The target is the 3-deoxy-D-manno-octulosonate 8-phosphate phosphatase KdsC from a Betaproteobacteria bacterium.

Target sequence: MPARSDLSEAARRAKALRWMFFDVDGVMTDGSLYYDANGESMKRFSVLDGHGLKALKHAGIRIGILSGRSHPATAARARELGFDVVIQGAEHKGAAFDQVMADFSISAAECGHMGDDLPDLEIFSRVHFSATVPQAASAVLAAAHWVSQRAGGSGAVRDCCDFILQARQ

Starting nanobody, numbered sequentially along the chain: QVQLVESGGGLVQVGGSLRLSCVVSGSIDSNYIIGWYRQAPGKRREMVADINGDDYPFYAGSVKGRFTISRDNAKKTSYLQMNNVKPEDTGVYYCRLYNNGSYWGQGTQVTVSS

Backbone model:
Amino acid sequence: MPARSDLSEAARRAKALRWMFFDVDGVMTDGSLYYDANGESMKRFSVLDGHGLKALKHAGIRIGILSGRSHPATAARARELGFDVVIQGAEHKGAAFDQVMADFSISAAECGHMGDDLPDLEIFSRVHFSATVPQAASAVLAAAHWVSQRAGGSGAVRDCCDFILQARQ
Amino acid sequence: QVQLVESGGGLVQVGGSLRLSCVVSGSIDSNYIIGWYRQAPGKRREMVADINGDDYPFYAGSVKGRFTISRDNAKKTSYLQMNNVKPEDTGVYYCRLYNNGSYWGQGTQVTVSS
């Protein structure tokens, strides 16, 4: 199974998208957890990703967050960027994804997901387009249709947005 | 808190036009998805069209090219312009607003007669 090297196939899949979902930790961030005595205190996001996400929205693609973790910084960043759906605290990412599809009467064939770790495989098995980052878990790298050149938290999401937009031209 | 009131339903001849309106009341920011779902007798509710806070519309394949969705932020109103209607467009049309959860209207009947 060619997991990530066939850019023509990845582009064909990206062209069909109406919805694109993103994990947060390790995708929108570099995966670092900034802890103090009270727990996770902040998250660090890339400004490069913000421009790409807004460009996706401008192209009529709905954008969503599907995260196993929950943090107010994610909610604040998602609000700032105008994410259409924000799901945090998802114990089972596949089930959470299925619920969003039902809520919006959308087909998995029109959805993509960018993730970096084993829980994201639940969504990869359902979506039409799967994307990951270079530092992802090896099983995720093997399963993804496309891998960003830039790392999570350092423009990986921007690479994905640019790829999707180029494929749709 | 947030309430949705639909209007504009009724009887329309095949090939004709009808405009549905949905007025939003209550306190909500402008970054929401608002749209229309319909339910024919004996069938499940299906999405017809929606439009997000950046005014980008999305349409079910069965209505694309015939229906147009829009929103007027000043009036807090969404419109569904239904042109060239077909018998299969008959059903109860529900307005839905999504913003960290869903709000639904009570529905308005559209009946397409031959």

Every structure and every effect on binding described here is computed, not measured.

The first mutant is Asp50Glu, in the nanobody's CDR2, where the aspartate forms a salt bridge with the target's Arg62. The swap is predicted to destabilize the complex severely. No reliable pose emerges, but since the charge is unchanged, the bridge may depend on the shorter side chain.

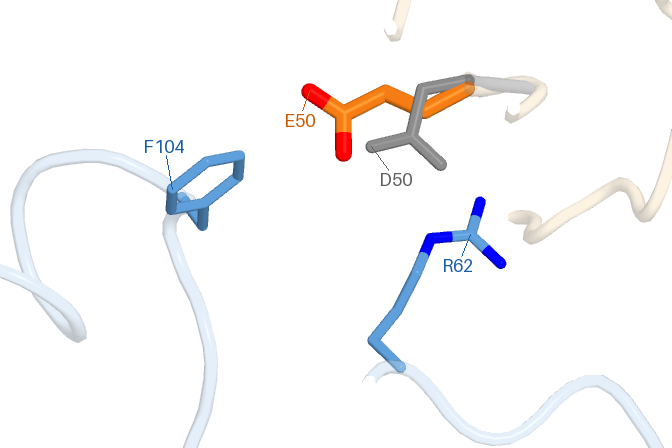
Asp50Glu overlaid on the parent's pose, with the old side chain in gray, the new one in orange and the target's Arg62 and Phe104 in blue. These views use one predicted model apiece and draw its polar contacts as dashes; the description keeps to bonds found in a majority of the models.

Asn52His changes a CDR2 residue that only grazes the target's Lys57, Arg62 and Asp84. The prediction is a much less stable complex. The histidine cannot be placed with confidence; perhaps a ring is too bulky for the gap between these charged residues.

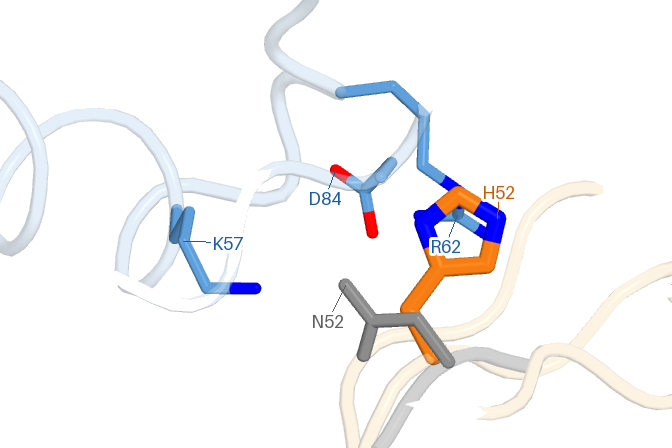
Asn52His on the parent's pose, near the target's Lys57, Arg62 and Asp84.

Also in CDR2, Asp54Leu replaces the salt-bridge partner of the target's Lys57. This is predicted to destabilize the complex greatly. The new geometry is uncertain, but leucine cannot pair with a positive charge, which probably accounts for the loss.

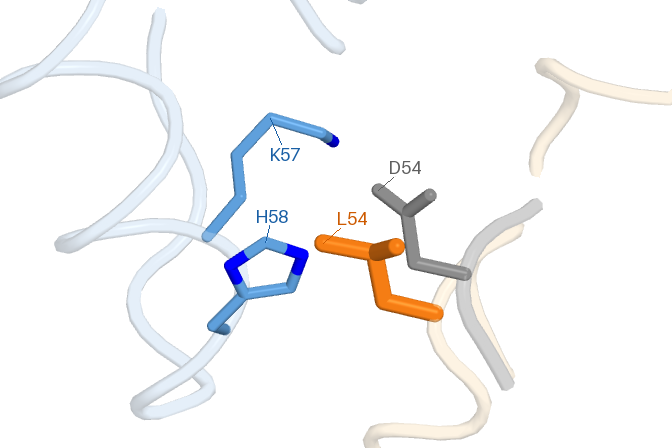
Asp54Leu beside the target's Lys57 and His58.

In CDR3, Tyr98Lys replaces a ring that rests against the target's Val85 and Phe104. The modelled complex is destabilized and has no dependable pose. A flexible, charged chain is likely a poor match for these nonpolar neighbors.

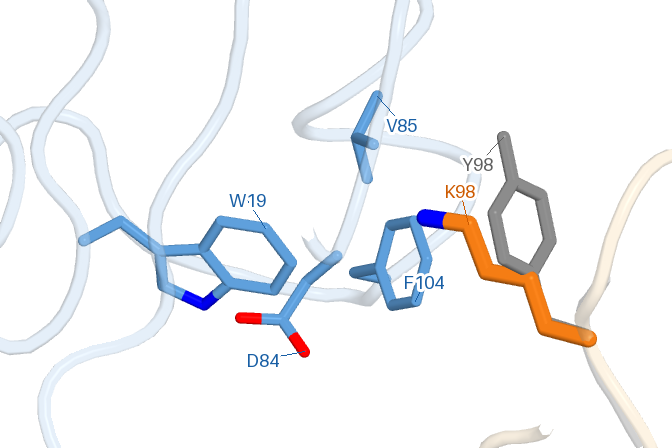
Tyr98Lys on the parent's pose, with the target's Trp19, Asp84, Val85 and Phe104.

Tyr56Met+Tyr98Ala changes that same ring along with a CDR2 tyrosine, which lies against the target's Lys57, His58 and Gly60, hydrogen bonds to His58 and makes a backbone hydrogen bond to Arg62. Together the swaps are predicted to destabilize the complex. The new contacts are unclear, and although lost aromatic packing is a plausible cause, neither swap can be singled out.

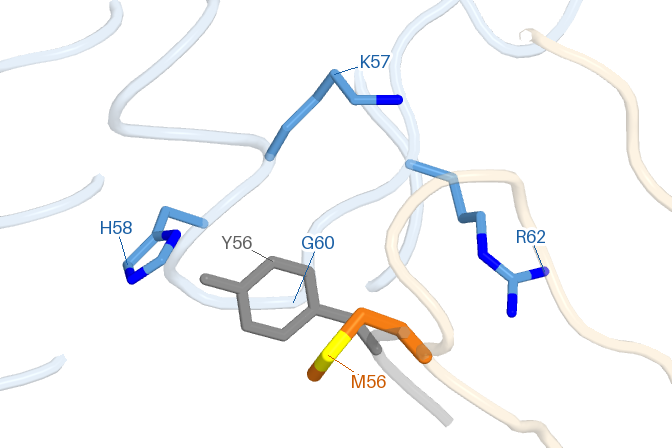
Tyr56Met among the target's Lys57, His58, Gly60 and Arg62.

Tyr98Leu puts a branched, nonpolar side chain where the tyrosine meets the target's Val85 and Phe104. Predicted stability falls, so the starting design remains the parent. There is no trustworthy pose to inspect, but hydrophobicity alone seems insufficient here, and the ring's reach or flat shape may matter.

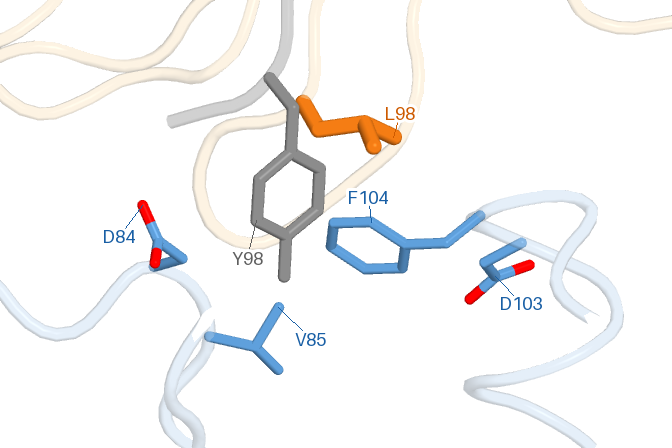
Tyr98Leu with the target's Asp84, Val85, Asp103 and Phe104.

Asn100Asp alters a CDR3 residue with no consistent target contact. It is predicted to stabilize the complex, and this mutant becomes the parent. The aspartate makes no lasting contact either, but packing appears elsewhere: the binder's Asn31, Asp54 and Phe58 settle against the target's Gly82, Lys57 and Trp19, respectively. The effect may be indirect, as no contact at the swapped position explains it.

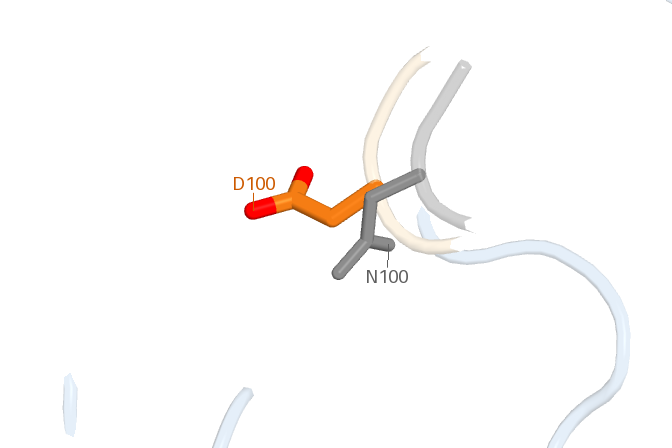
Asn100Asp, with no target residue near enough to draw.

Phe58Arg replaces a CDR2 ring that leans on the target's Arg18, Trp19 and Arg62. The computed result is a large stabilization, and the swap is carried forward. The arginine still packs against Trp19 and Arg62, despite the latter's like charge, and adds a hydrogen bond to the backbone of the target's Phe104. Elsewhere, the binder's Arg96 gains a salt bridge to the target's Asp103 and packing against Phe104, while its Tyr56 loses touch with the target's Ala59. Arginine probably suits this spot because it can both pack and reach the backbone with a hydrogen-bond donor.

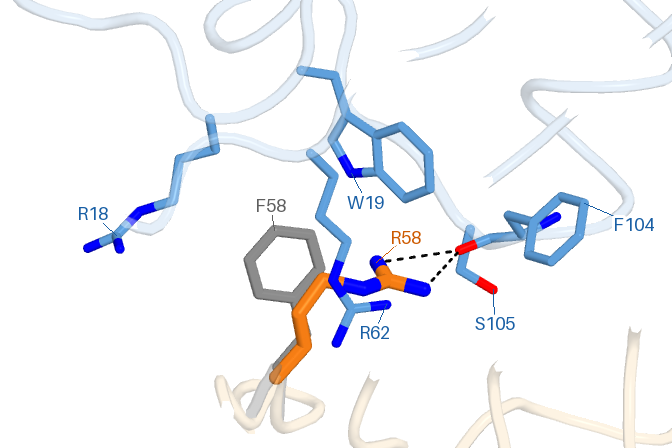
Phe58Arg with the target's Arg18, Trp19, Arg62, Phe104 and Ser105.

Pro57Leu+Asn99Gly changes a CDR2 proline that just brushes the target's Arg62 and a CDR3 asparagine with no regular partner on the target. The pair is predicted to stabilize the complex, and both swaps join the parent. Contacts at the two positions stay as they were, but the target's Ser105 gains backbone-mediated hydrogen bonds with the binder's Arg58 and framework Met47. Added loop flexibility might allow a closer fit, though either swap could be responsible.

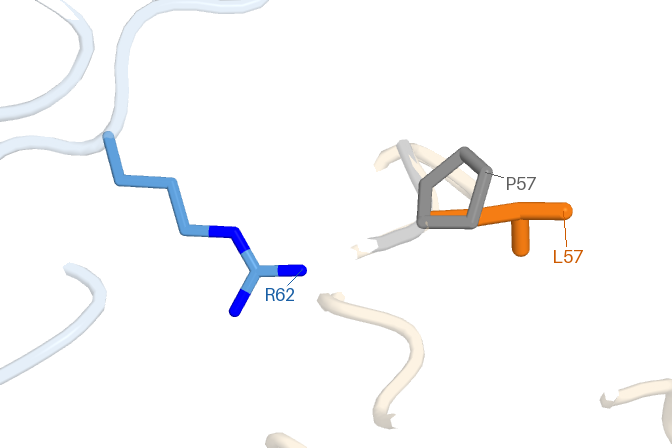
Pro57Leu next to the target's Arg62.

In Tyr56Leu+Arg96Pro, the outgoing tyrosine lies along the target's His58, Ala59 and Gly60, with hydrogen bonds to His58 and Arg62. The CDR3 arginine holds the target's Asp103 by a salt bridge and a hydrogen bond, and packs against Phe104. A sharp destabilization is predicted, with no convincing pose. Proline cannot make arginine's polar contacts and may distort the loop, but the leucine could also contribute.

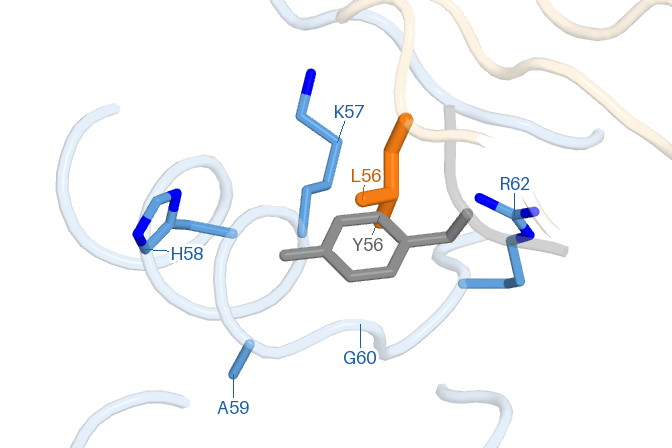
Tyr56Leu with the target's Lys57, His58, Ala59, Gly60 and Arg62.

Arg58Phe restores the original ring in place of the arginine, which touches the target's Trp19 and Arg62 and bonds to the backbone of Phe104 and Ser105. The reversal strongly destabilizes the modelled complex. Its pose is unresolved, but a phenyl ring cannot donate those hydrogen bonds, which suggests they matter.

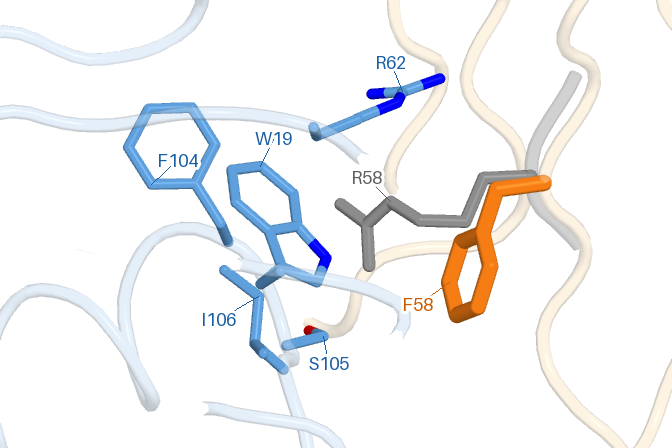
Arg58Phe on the parent's pose, with the target's Trp19, Arg62, Phe104 and Ser105.

Ile51Ala+Arg58Lys changes the same arginine plus a CDR2 isoleucine in glancing contact with the target's Arg62. The complex is predicted to be far less stable, and the binder finds no clear placement. Positive charge may not substitute for arginine's flat guanidinium group, although trimming the isoleucine could also unsettle the loop.

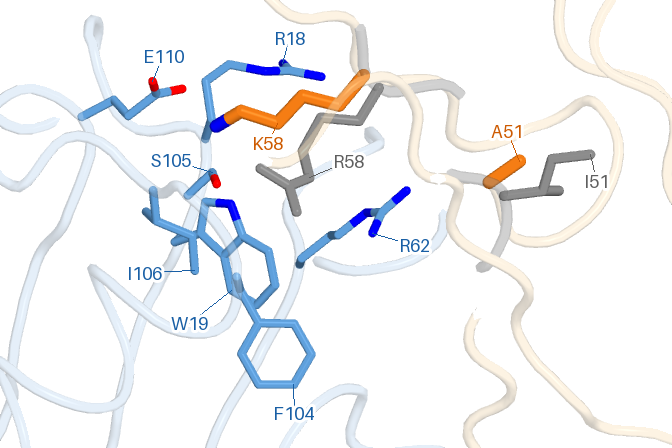
Ile51Ala+Arg58Lys on the parent's pose, near the target's Trp19, Arg62, Phe104 and Ser105.

Asp29Glu+Asn52Tyr involves a CDR1 aspartate that skims the target's Arg79 and an asparagine that now packs against the target's Arg62 and hydrogen bonds to Asp84. These swaps are expected to destabilize the complex heavily. No firm contacts can be read. Crowding at position 52 would fit the earlier histidine result, but the two swaps are not separated here.

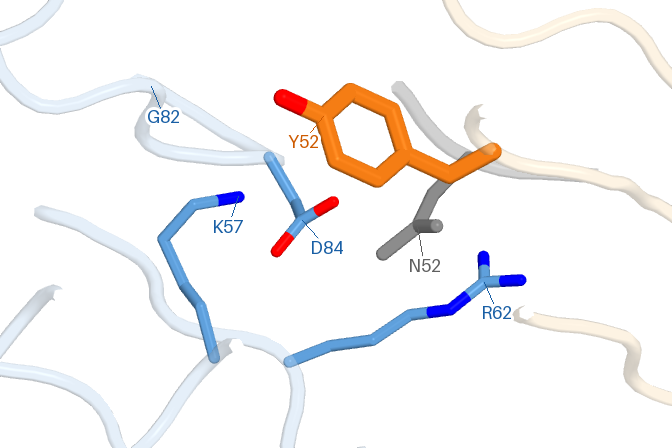
Asn52Tyr on the parent's pose, with the target's Lys57, Arg62, Gly82 and Asp84.

Tyr56Ala removes the ring lying along the target's His58, Ala59 and Gly60. Predicted stability is essentially unchanged, and the parent is kept. Alanine retains only the backbone hydrogen bond to the target's Arg62, and the binder's Arg58 loses its bond to the target's Ser105. For all its contacts, the ring apparently adds little in this parent.

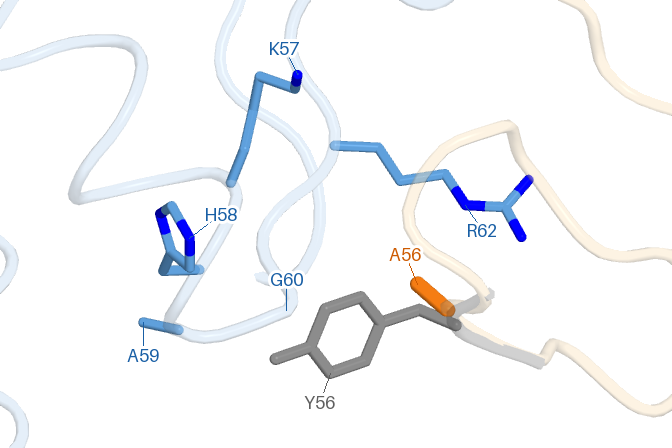
Tyr56Ala beside the target's His58, Ala59, Gly60 and Arg62.

Asp50Lys+Tyr98Trp replaces the salt-bridge partner of the target's Arg62, together with the tyrosine that rests on the target's Val85 and Phe104 and now bonds to the backbone of Val86. The prediction is a major destabilization, without a credible pose. Lysine likely repels Arg62, and tryptophan may be too large, but their shares are unknown.

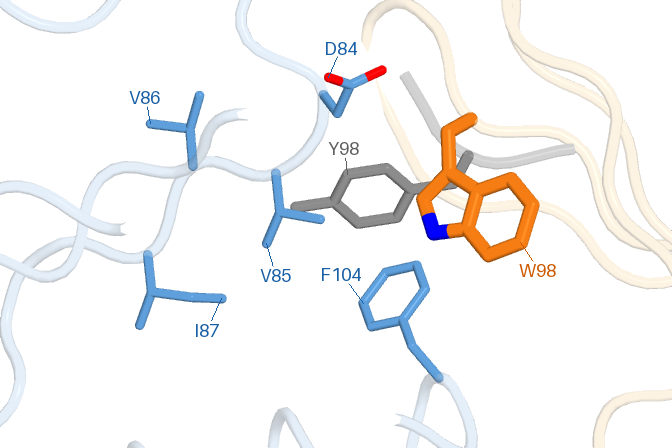
Tyr98Trp on the parent's pose, with the target's Val85, Val86, Ile87 and Phe104.

Arg58His puts an imidazole where arginine spans the target's Trp19, Arg62, Phe104 and Ser105. It is predicted to destabilize the complex greatly. The pose is uncertain, but histidine is probably too short to reach the same backbone atoms.

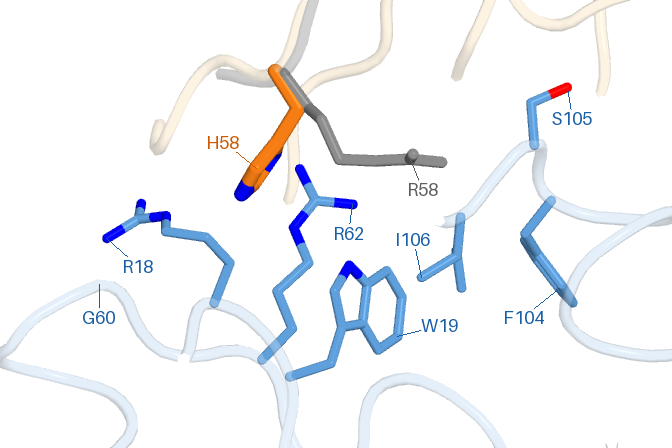
Arg58His on the parent's pose, with the target's Trp19, Arg62, Phe104 and Ser105.

In CDR1, Asn31Tyr changes a residue that sits against the target's Gly82 and hydrogen bonds to the backbone of Phe83. The computed complex is about as stable as before, so the swap is not kept. Tyrosine covers the target's Gly82, Phe83 and Asp84 and bonds to Asp84 instead, apparently an even trade.

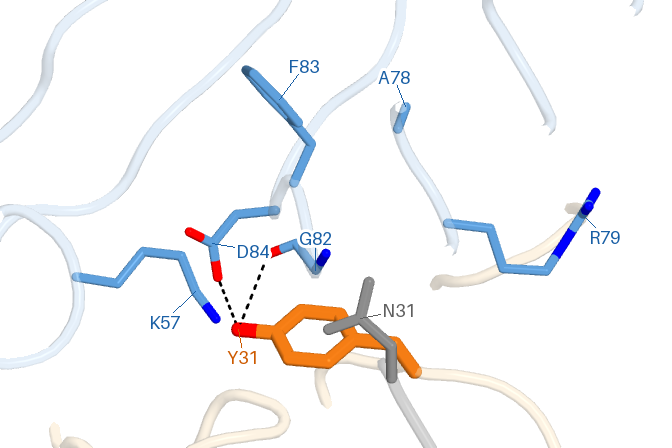
Asn31Tyr near the target's Arg79, Gly82, Phe83 and Asp84.

The best design carries Pro57Leu+Phe58Arg+Asn99Gly+Asn100Asp. Its interface is modelled with confidence, and its complex is predicted to be far more stable than the starting one.

Its sequence: QVQLVESGGGLVQVGGSLRLSCVVSGSIDSNYIIGWYRQAPGKRREMVADINGDDYLRYAGSVKGRFTISRDNAKKTSYLQMNNVKPEDTGVYYCRLYGDGSYWGQGTQVTVSS

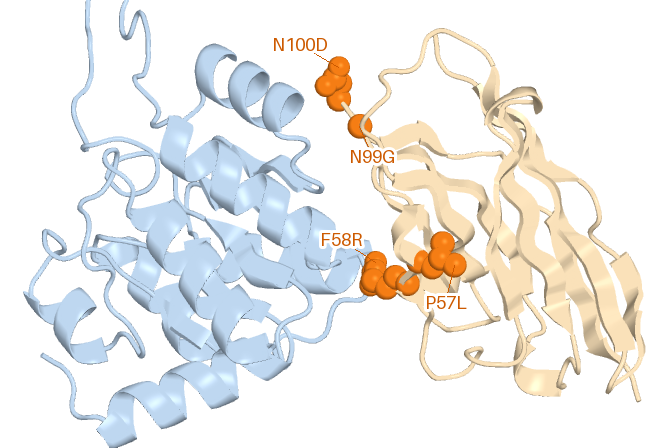
The whole final complex, with the target in pale blue, the binder in pale orange and the changed side chains as orange spheres.

Against this target, the predictions favor a binder with arginine at position 58, long enough to lie against the target's Trp19 and Arg62 while bonding to the backbone of Phe104 and Ser105. They favor aspartates at binder positions 50 and 54, facing the target's Arg62 and Lys57, and a small polar asparagine at 52. In CDR3, they support keeping Arg96 against the target's Asp103, and Tyr98 against the target's Val85 and Phe104. The binder's Asp100 and its Leu57 and Gly99 pair seem to help indirectly, while position 56 tolerates alanine and 31 tolerates tyrosine.

The predictions disfavor a longer acid at 50, a ring at 52, leucine in place of the acid at 54, phenylalanine or histidine at 58, and lysine or leucine at 98. Matching charge or hydrophobicity appears to be only part of the job, since side-chain length and shape must fit too.